The target is a peptidase S26 domain-containing protein from Alphaproteobacteria, and the sequence shown may be a single domain of it. The binder is a nanobody (VHH), modelled against a site made of strands and neighboring loops.

Target sequence: MSDPVVIPLSAVASQTVLVPLSSQSIQLDIAQLATGLFMNITLNGTLVMAGVLCQDRTWIVRKSYFGLPGDLVFVDTMGTDDPDYSGLGKRYLLYYQEGQNV

Starting nanobody: EVQLVESGGGLVQPGRSLTLSCAASGFDFILYPLGWYRQAPGKQRELVAAILIDLIKYADSVKGRFTISRDNAKNSIYLQMNSLRPEDTALYYCARSDSYVNSDRPEYWGQGTQVTVSS

Here is the predicted structure of the unmutated complex.
């Protein structure tokens, strides 16, 4: 397993991040709603996951249905709270771990 | 159940090096802060080094001499201790915390491995 890659985020209510992961083009749309922080994942121009609730230390993809050979996870560096927009990029960090499919 | 097993302690002369190992099991290894702590005779346990993914911190007394590292394939962390001094003599523990900023208050502890630095 390689080292995890941190995905830089801004502390804003809505953002789109384009990042190469595992030699693939990944677009993350991240939006704060009243009920939580949600993510859409677009792989190589094709939307493959939508409306995924982001939770602390909970793998987002969990199974590779669309060929991403890894997974994404938020980690609260200050506790065990689910991420919200105001702490993105500092308190709540988003990581990609190549080789993680569970 | 969370398990942390330390190894690699021993008696060494001042100025020498020693590597400690900690094997972890029972939890998703990369998602929790892990660290090395030490307790010298008559003193409280103190943080030596902690790691969470790419975040690393050290006690001031060991900076530049000790290096914490992680091997995700072996679910293990290591402490490379160089330029050892008699004041590094302590029982060294591996421990897991609930968050990186709370690495001073771990929840789960190993049994410890003794490091003695003496001529």
């Amino acid at each position: 397993m390689s080292d995890p890659v941190v995905i830089p985020l801004s502390a804003v209510a809505s953002q789109t991040v384009l990042v190469p992961l595992s030699s693939q083009s990944i677009q993350l749309d991240i939006a704060q709603l009243a009920t939580g922080l949600f993510m859409n994942i677009t792989l190589n121009g094709t939307l493959v996951m939508a409306g995924v609730l982001c939770q602390d230390r909970t793998w987002i993809v969990r199974k590779s249905y669309f060929g991403l050979p890894g997974d994404l996870v938020f980690v609260d560096t200050m506790g065990t709270d689910d991420p919200d927009y105001s702490g993105l990029g500092k308190r709540y960090l988003l990581y990609y771990q190549e080789g993680q499919n569970v | 159940e969370v398990q942390l097993v330390e190894s690699g302690g021993g008696l060494v002369q001042p100025g020498r090096s020693l590597t400690l190992s900690c094997a972890a099991s029972g939890f998703d290894f990369i998602l929790y802060p892990l660290g090395w702590y030490r307790q010298a005779p008559g003193k409280q346990r103190e943080l030596v080094a902690a790691i969470l993914i790419d975040l690393i911190k050290y006690a001031d007394s060991v900076k530049g001499r000790f290096t914490i590292s992680r091997d995700n394939a072996k679910n293990s962390i290591y402490l490379q201790m160089n330029s050892l001094r008699p004041e590094d003599t302590a029982l060294y523990y591996c421990a897991r915390s609930d968050s990186y900023v709370n690495s001073d208050r771990p929840e789960y502890w190993g049994q410890g491995t003794q490091v003695t630095v003496s001529s």

Residues are numbered sequentially along each chain, without an antibody numbering scheme. The target's strands contribute V73, V75, D76, L93, Y95 and Q97 to the site, and its loops contribute D3, P4, V6, R57, W59, T77, M78, G79 and T80. All structures here are predictions, and every effect on binding is computed from them rather than measured. Each design is compared with the parent sequence, meaning the best one so far.

In the binder's CDR2, D54 hydrogen bonds to target Y95 and rests against it. What follows from swapping D to I at position 54?

Predicted binding is reduced, so D54 stays. Isoleucine reaches target V6 but gives up both interactions with Y95. Its side chain cannot accept a hydrogen bond, and the new nonpolar contact apparently does not make up the loss.

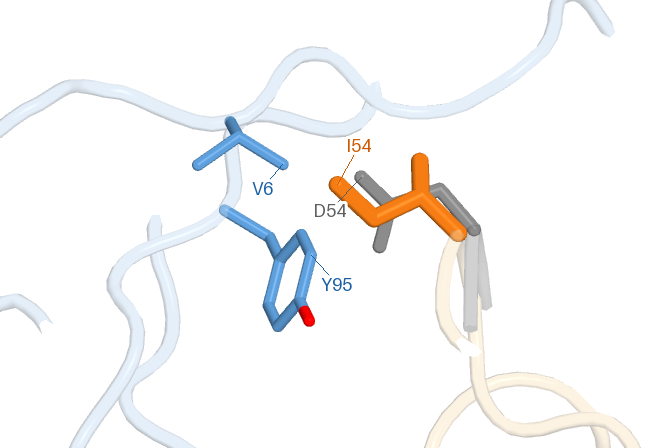
D to I at position 54, with the old side chain in gray, the new one in orange, and target V6 and Y95 in blue. Here and below, any dashes link polar atoms that lie close in one sampled model; the description keeps to bonds found in a majority of the models.

In CDR1, D28 hydrogen bonds to target W59, while P33 has no consistent target contact. How does a design fare with D to W at position 28 and P to I at position 33?

The pair is computed to be unfavorable and is dropped. W28 lies against target W59 and Q100 without the hydrogen bond, and I33 only grazes target T77. Binder I30 loses contact with W59, D54 stops packing against target Y95, and binder D98 trades its backbone hydrogen bond to target R57 for one with G79. Either the bulky tryptophan or the loss of a rigid proline could cause these shifts.

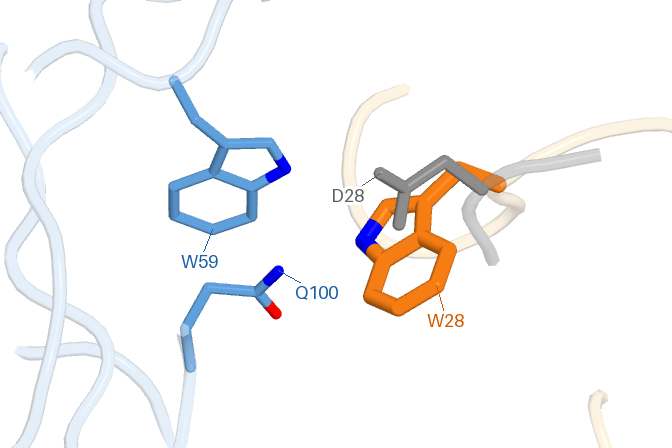
D to W at position 28, with target W59 and Q100.

L52 in CDR2 sits against V75 on a target strand. What is the effect of L to V at position 52?

The swap reduces predicted binding, and leucine is retained. This design cannot be placed on the target with confidence, so its contacts offer no explanation. The shorter valine may simply lack the reach.

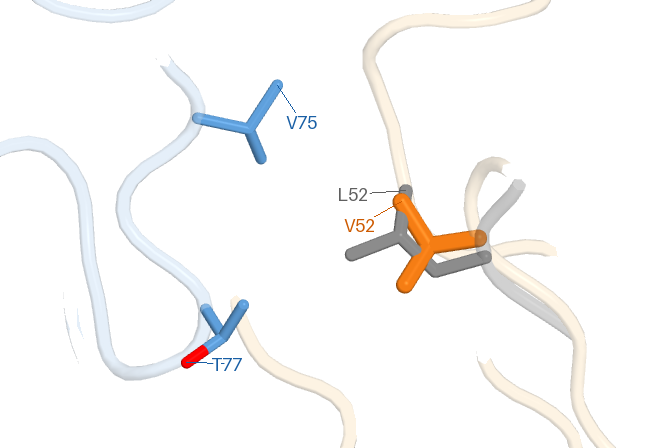
L to V at position 52, with target V75 and T77.

Y100 in CDR3 shares a backbone-to-backbone hydrogen bond with target T77. Does Y to F at position 100 make a difference?

Predicted binding is improved, and F100 enters the parent sequence. The backbone bond persists, while binder D98 gains contact with target T80 and binder S99 gains a hydrogen bond to the backbone of target M78. Removing the tyrosine hydroxyl may let CDR3 settle more closely along this target loop.

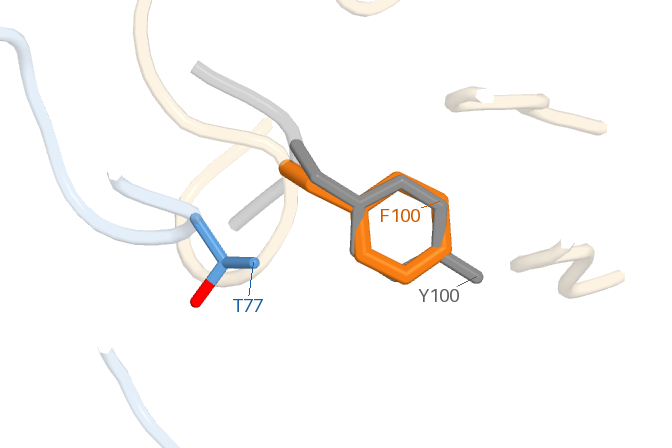
Y to F at position 100, with target T77.

Binder D98 now touches target T80 and makes a backbone hydrogen bond to target R57. What happens with D to N at position 98?

This swap is computed to be favorable and is carried forward. N98 keeps the T80 contact but loses the bond to R57, so the contacts alone do not explain the gain. One possibility is that a neutral amide is easier to shield from water than a charged carboxylate.

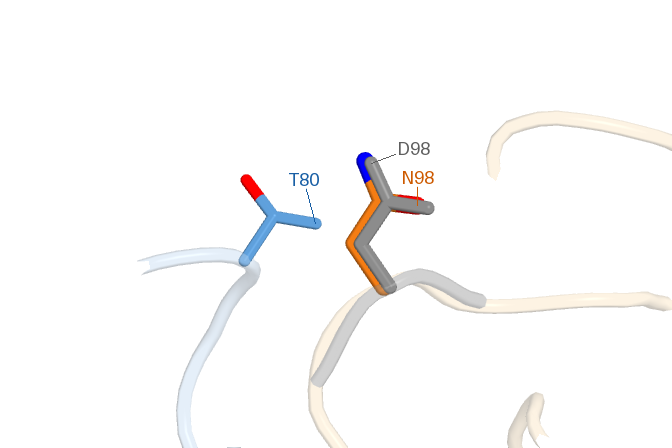
D to N at position 98, with target T80.

Y32 in CDR1 leans on target R57, and S97 in CDR3 makes no lasting target contact. What comes of combining Y to W at position 32 with S to N at position 97?

Together they improve predicted binding, and both join the parent sequence. W32 spans target R57 and T80, while N97 still has no regular partner on the target. The broader indole ring is a plausible reason, but an effect of N97 on loop shape cannot be separated from it.

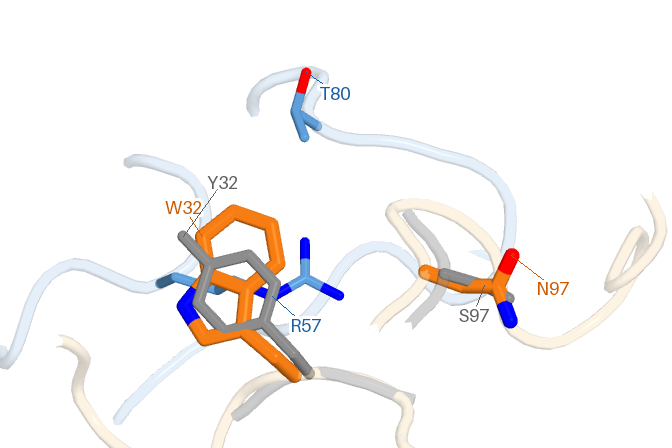
Y to W at position 32 and S to N at position 97, with target R57 and T80.

L55 in CDR2 brushes target T77, L93 and Y95. V101 in CDR3 packs against target T77 and M78 and bonds with T77 backbone to backbone. What do L to I at position 55 and V to N at position 101 do?

Predicted binding is greatly reduced, and neither swap is kept. I55 makes the same light contacts, but N101 retains only M78, and binder D54 no longer packs against target Y95. A polar residue at 101 may loosen the pairing with T77, although the swap at 55 could contribute.

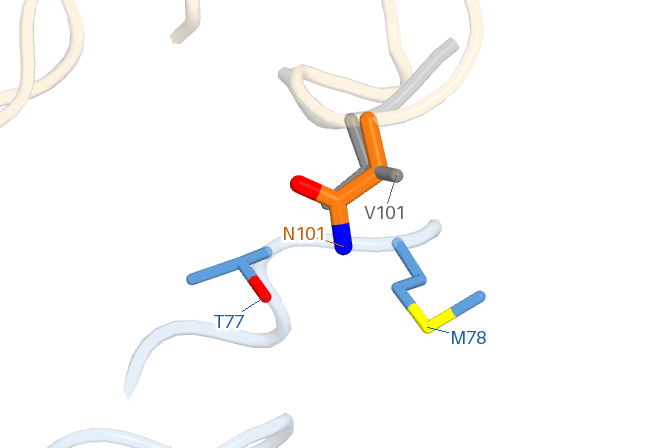
V to N at position 101, with target T77 and M78.

I53 in CDR2 nestles against target P4 and Y95. How does I to F at position 53 compare?

Predicted binding is essentially unchanged, so the parent sequence keeps isoleucine. F53 holds both contacts and adds target V75, but binder L52 loses V75 and T77, and binder I30 loses P4. The larger ring seems to redistribute the packing with no net benefit.

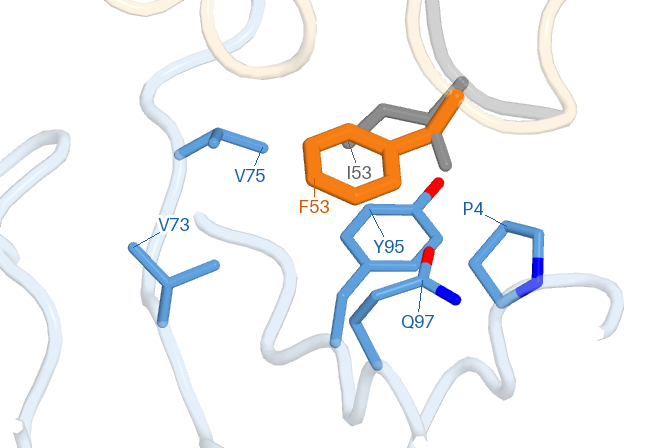
I to F at position 53, with target P4, V73, V75, Y95 and Q97.

Binder F100 meets target T77 through a hydrogen bond between their backbones. What is the result of F to I at position 100?

The design is about level with the parent sequence in predicted binding, and F100 remains. I100 preserves the bond. Binder N98 gains a backbone bond with target G79, while binder S99 and V101 lose their hydrogen bonds to target M78 and T77, respectively. An aromatic ring appears dispensable here when another nonpolar side chain takes its place.

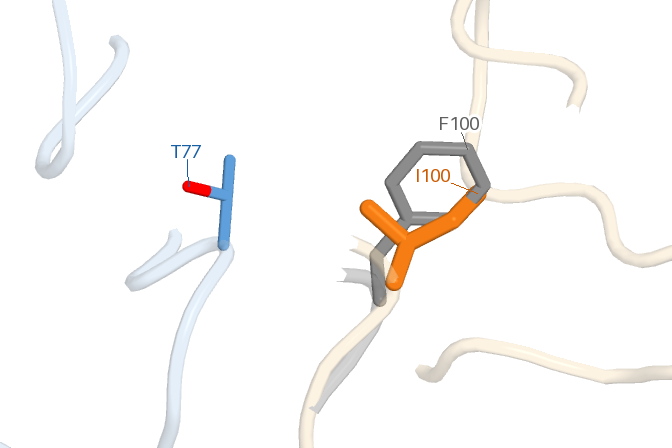
F to I at position 100, with target T77.

Starting again from F100 and its backbone bond to target T77, what does F to H at position 100 bring?

It is computed to be strongly unfavorable and is discarded. H100 touches target M78 but loses the T77 bond. Elsewhere, binder I30 moves from target P4 to W59 and Q97, binder L55 gains packing with T77, and binder D54 and N98 lose theirs with target Y95 and T80. Since phenylalanine outperforms tyrosine and roughly matches isoleucine, this position probably prefers a side chain without polar groups.

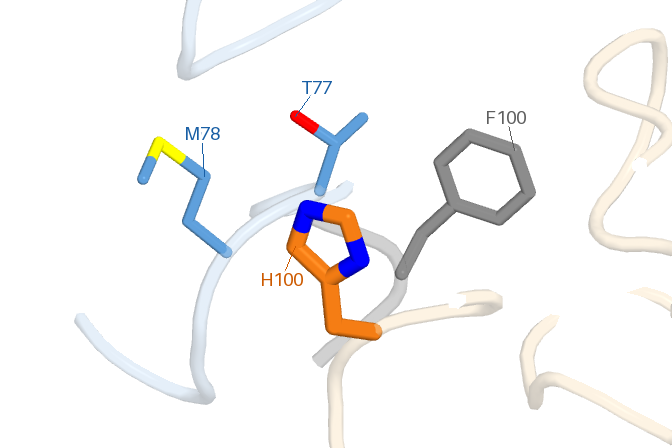
F to H at position 100, with target T77 and M78.

S99 in CDR3 touches target M78 and hydrogen bonds to its backbone. How does the interface respond to S to M at position 99?

Predicted binding is sharply reduced, so serine stays. M99 still contacts M78, but the hydrogen bond is gone. The likely cost is the missing hydroxyl, which methionine's long nonpolar side chain cannot replace.

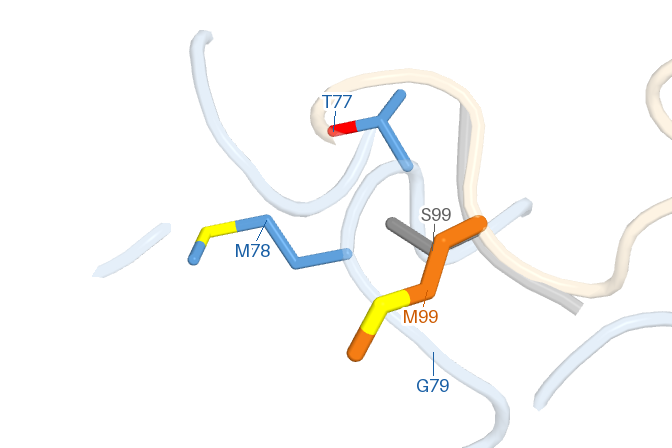
S to M at position 99, with target T77, M78 and G79.

Binder I53 presents a branched hydrocarbon to target P4 and Y95. What happens on swapping I to Q at position 53?

The swap is computed to be unfavorable and is not adopted. Q53 touches the same two residues, while binder I30 shifts from target P4 to W59 and Q97. With phenylalanine tolerated here, the inference is that the proline and tyrosine rings suit a hydrophobic partner better than an amide.

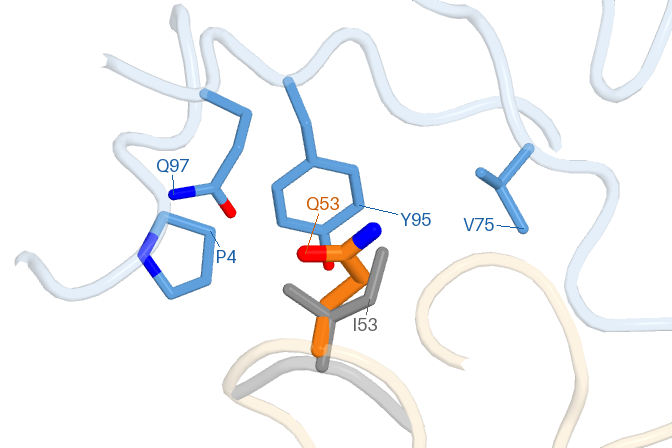
I to Q at position 53, with target P4, V75, Y95 and Q97.

With binder S99 still resting on target M78 and bonded to its backbone, what does S to F at position 99 do?

It greatly reduces predicted binding, and the parent sequence stands. F99 lies against target M78 and G79 without the hydrogen bond, and binder N98 loses its contact with target T80. The ring's extra surface seems a poor exchange for the hydroxyl.

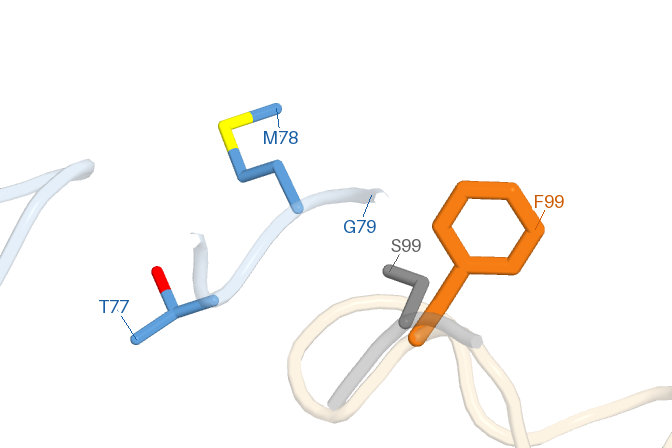
S to F at position 99, with target T77, M78 and G79.

Valine is closer in size to the serine that bonds to target M78. How does S to V at position 99 fare?

This design is also computed to be strongly unfavorable, leaving S99 in place. V99 touches M78 but makes no hydrogen bond to it. Three replacements of different size and shape share this loss, which points to the hydroxyl, though serine's small size may matter too.

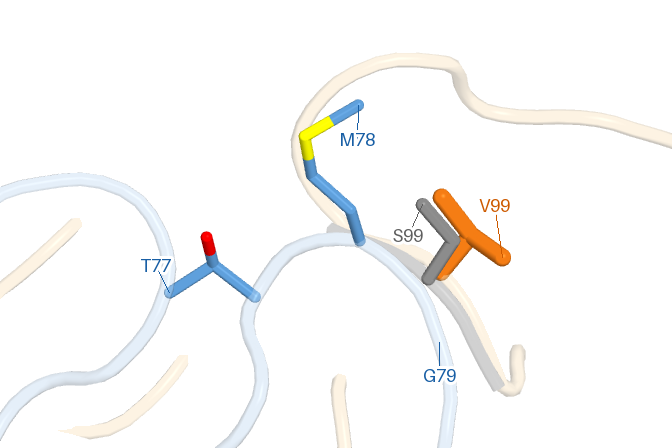
S to V at position 99, with target T77, M78 and G79.

Binder W32 contacts target R57 and T80, and binder N98 also touches T80. What follows from W to Y at position 32 together with N to E at position 98?

Predicted binding is reduced, so W32 and N98 are retained. Y32 reaches only R57, while E98 keeps T80 and forms a backbone hydrogen bond to R57. The result fits a preference for the larger ring at 32, for a neutral residue at 98, or both, and this design cannot distinguish them.

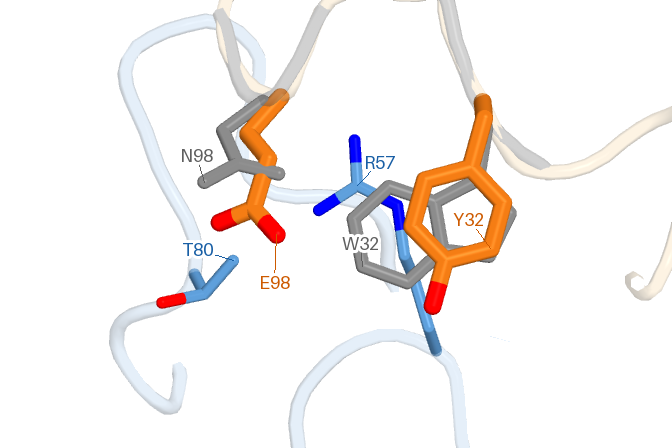
W to Y at position 32 and N to E at position 98, with target R57 and T80.

In the parent sequence, I30 of CDR1 rests against target P4. What is the effect of I to H at position 30?

Histidine is computed to be unfavorable, and isoleucine stays. H30 leaves P4 and only skims target W59 and Q97, while binder I53 gains contact with target V75. The lost nonpolar packing against the proline probably outweighs that gain.

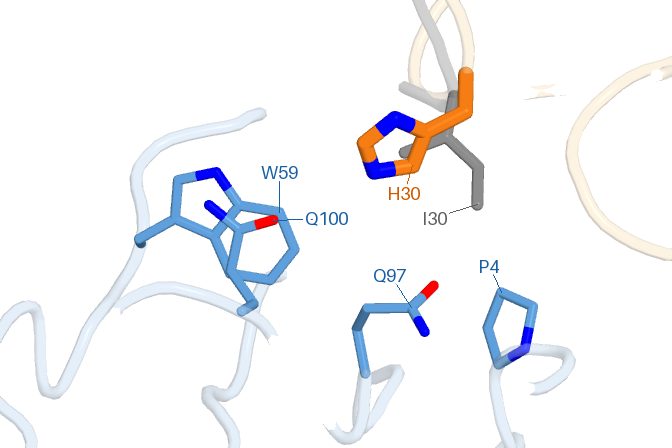
I to H at position 30, with target P4, W59, Q97 and Q100.

Binder W32 lies across target R57 and T80, while binder L55 lightly touches target T77, L93 and Y95. How does a design with W to Y at position 32 and L to P at position 55 compare?

Predicted binding is reduced by a large margin, and both swaps are dropped. The nanobody is modelled in a different pose, with no consistent target contact for Y32 and with P55 against target W59 and R62. Proline restricts the backbone and may reshape CDR2, but its effect is not isolated from the loss of tryptophan.

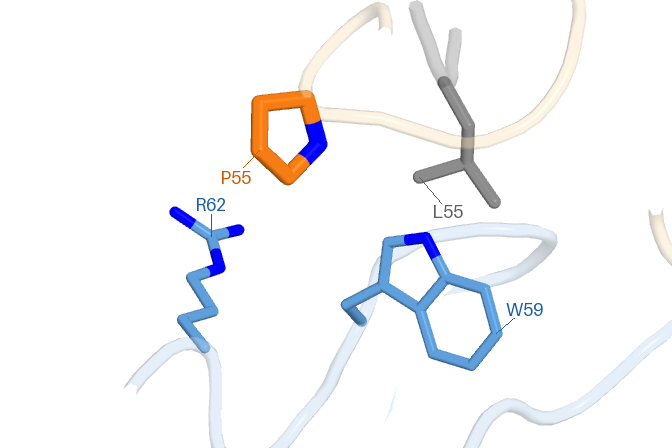
L to P at position 55, with the old binder laid onto the new pose beside target W59 and R62.

The best design overall carries Y to W at position 32, S to N at position 97, D to N at position 98 and Y to F at position 100. Its predicted binding is greatly improved over the start, and its interface is modelled with confidence.

Final nanobody: EVQLVESGGGLVQPGRSLTLSCAASGFDFILWPLGWYRQAPGKQRELVAAILIDLIKYADSVKGRFTISRDNAKNSIYLQMNSLRPEDTALYYCARNNSFVNSDRPEYWGQGTQVTVSS

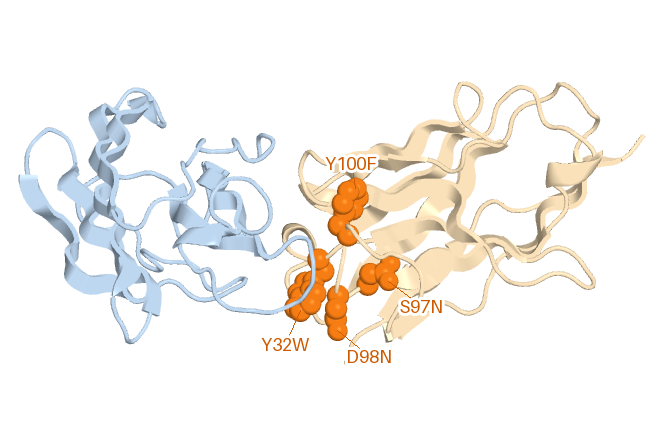
The whole final complex, with the target in pale blue, the binder in pale orange, and side chains that differ from the start as orange spheres.

The predictions favor a binder whose CDR3 follows the target loop from T77 to T80. Binder positions 100 and 101 bond to the T77 backbone and do best with nonpolar side chains: phenylalanine or isoleucine at 100, and probably valine at 101. Serine at 99 supplies the hydrogen bond to the target M78 backbone, and neutral asparagine is preferred to aspartate at 98, beside target T80.

In CDR1, the favored arrangement has D28 hydrogen bonded to target W59, I30 against target P4, and L31 against target R57, W59 and V73. Binder W32 bridges target R57 and T80, though its gain comes paired with N97. In CDR2, the predictions favor leucine at 52 against target V75 and T77, a hydrophobic residue at 53 against target P4 and Y95, and aspartate at 54 to hydrogen bond with Y95. The binder's framework residue R70 adds a modelled salt bridge to target D3, which no swap tests.

The changes to avoid, by these predictions, are larger nonpolar residues at binder position 99, histidine at 100 or 30, glutamine at 53, valine at 52 and isoleucine at 54. Asparagine at 101, proline at 55, glutamate at 98, tryptophan at 28 and isoleucine at 33 are also suspect, although each is seen only alongside another swap.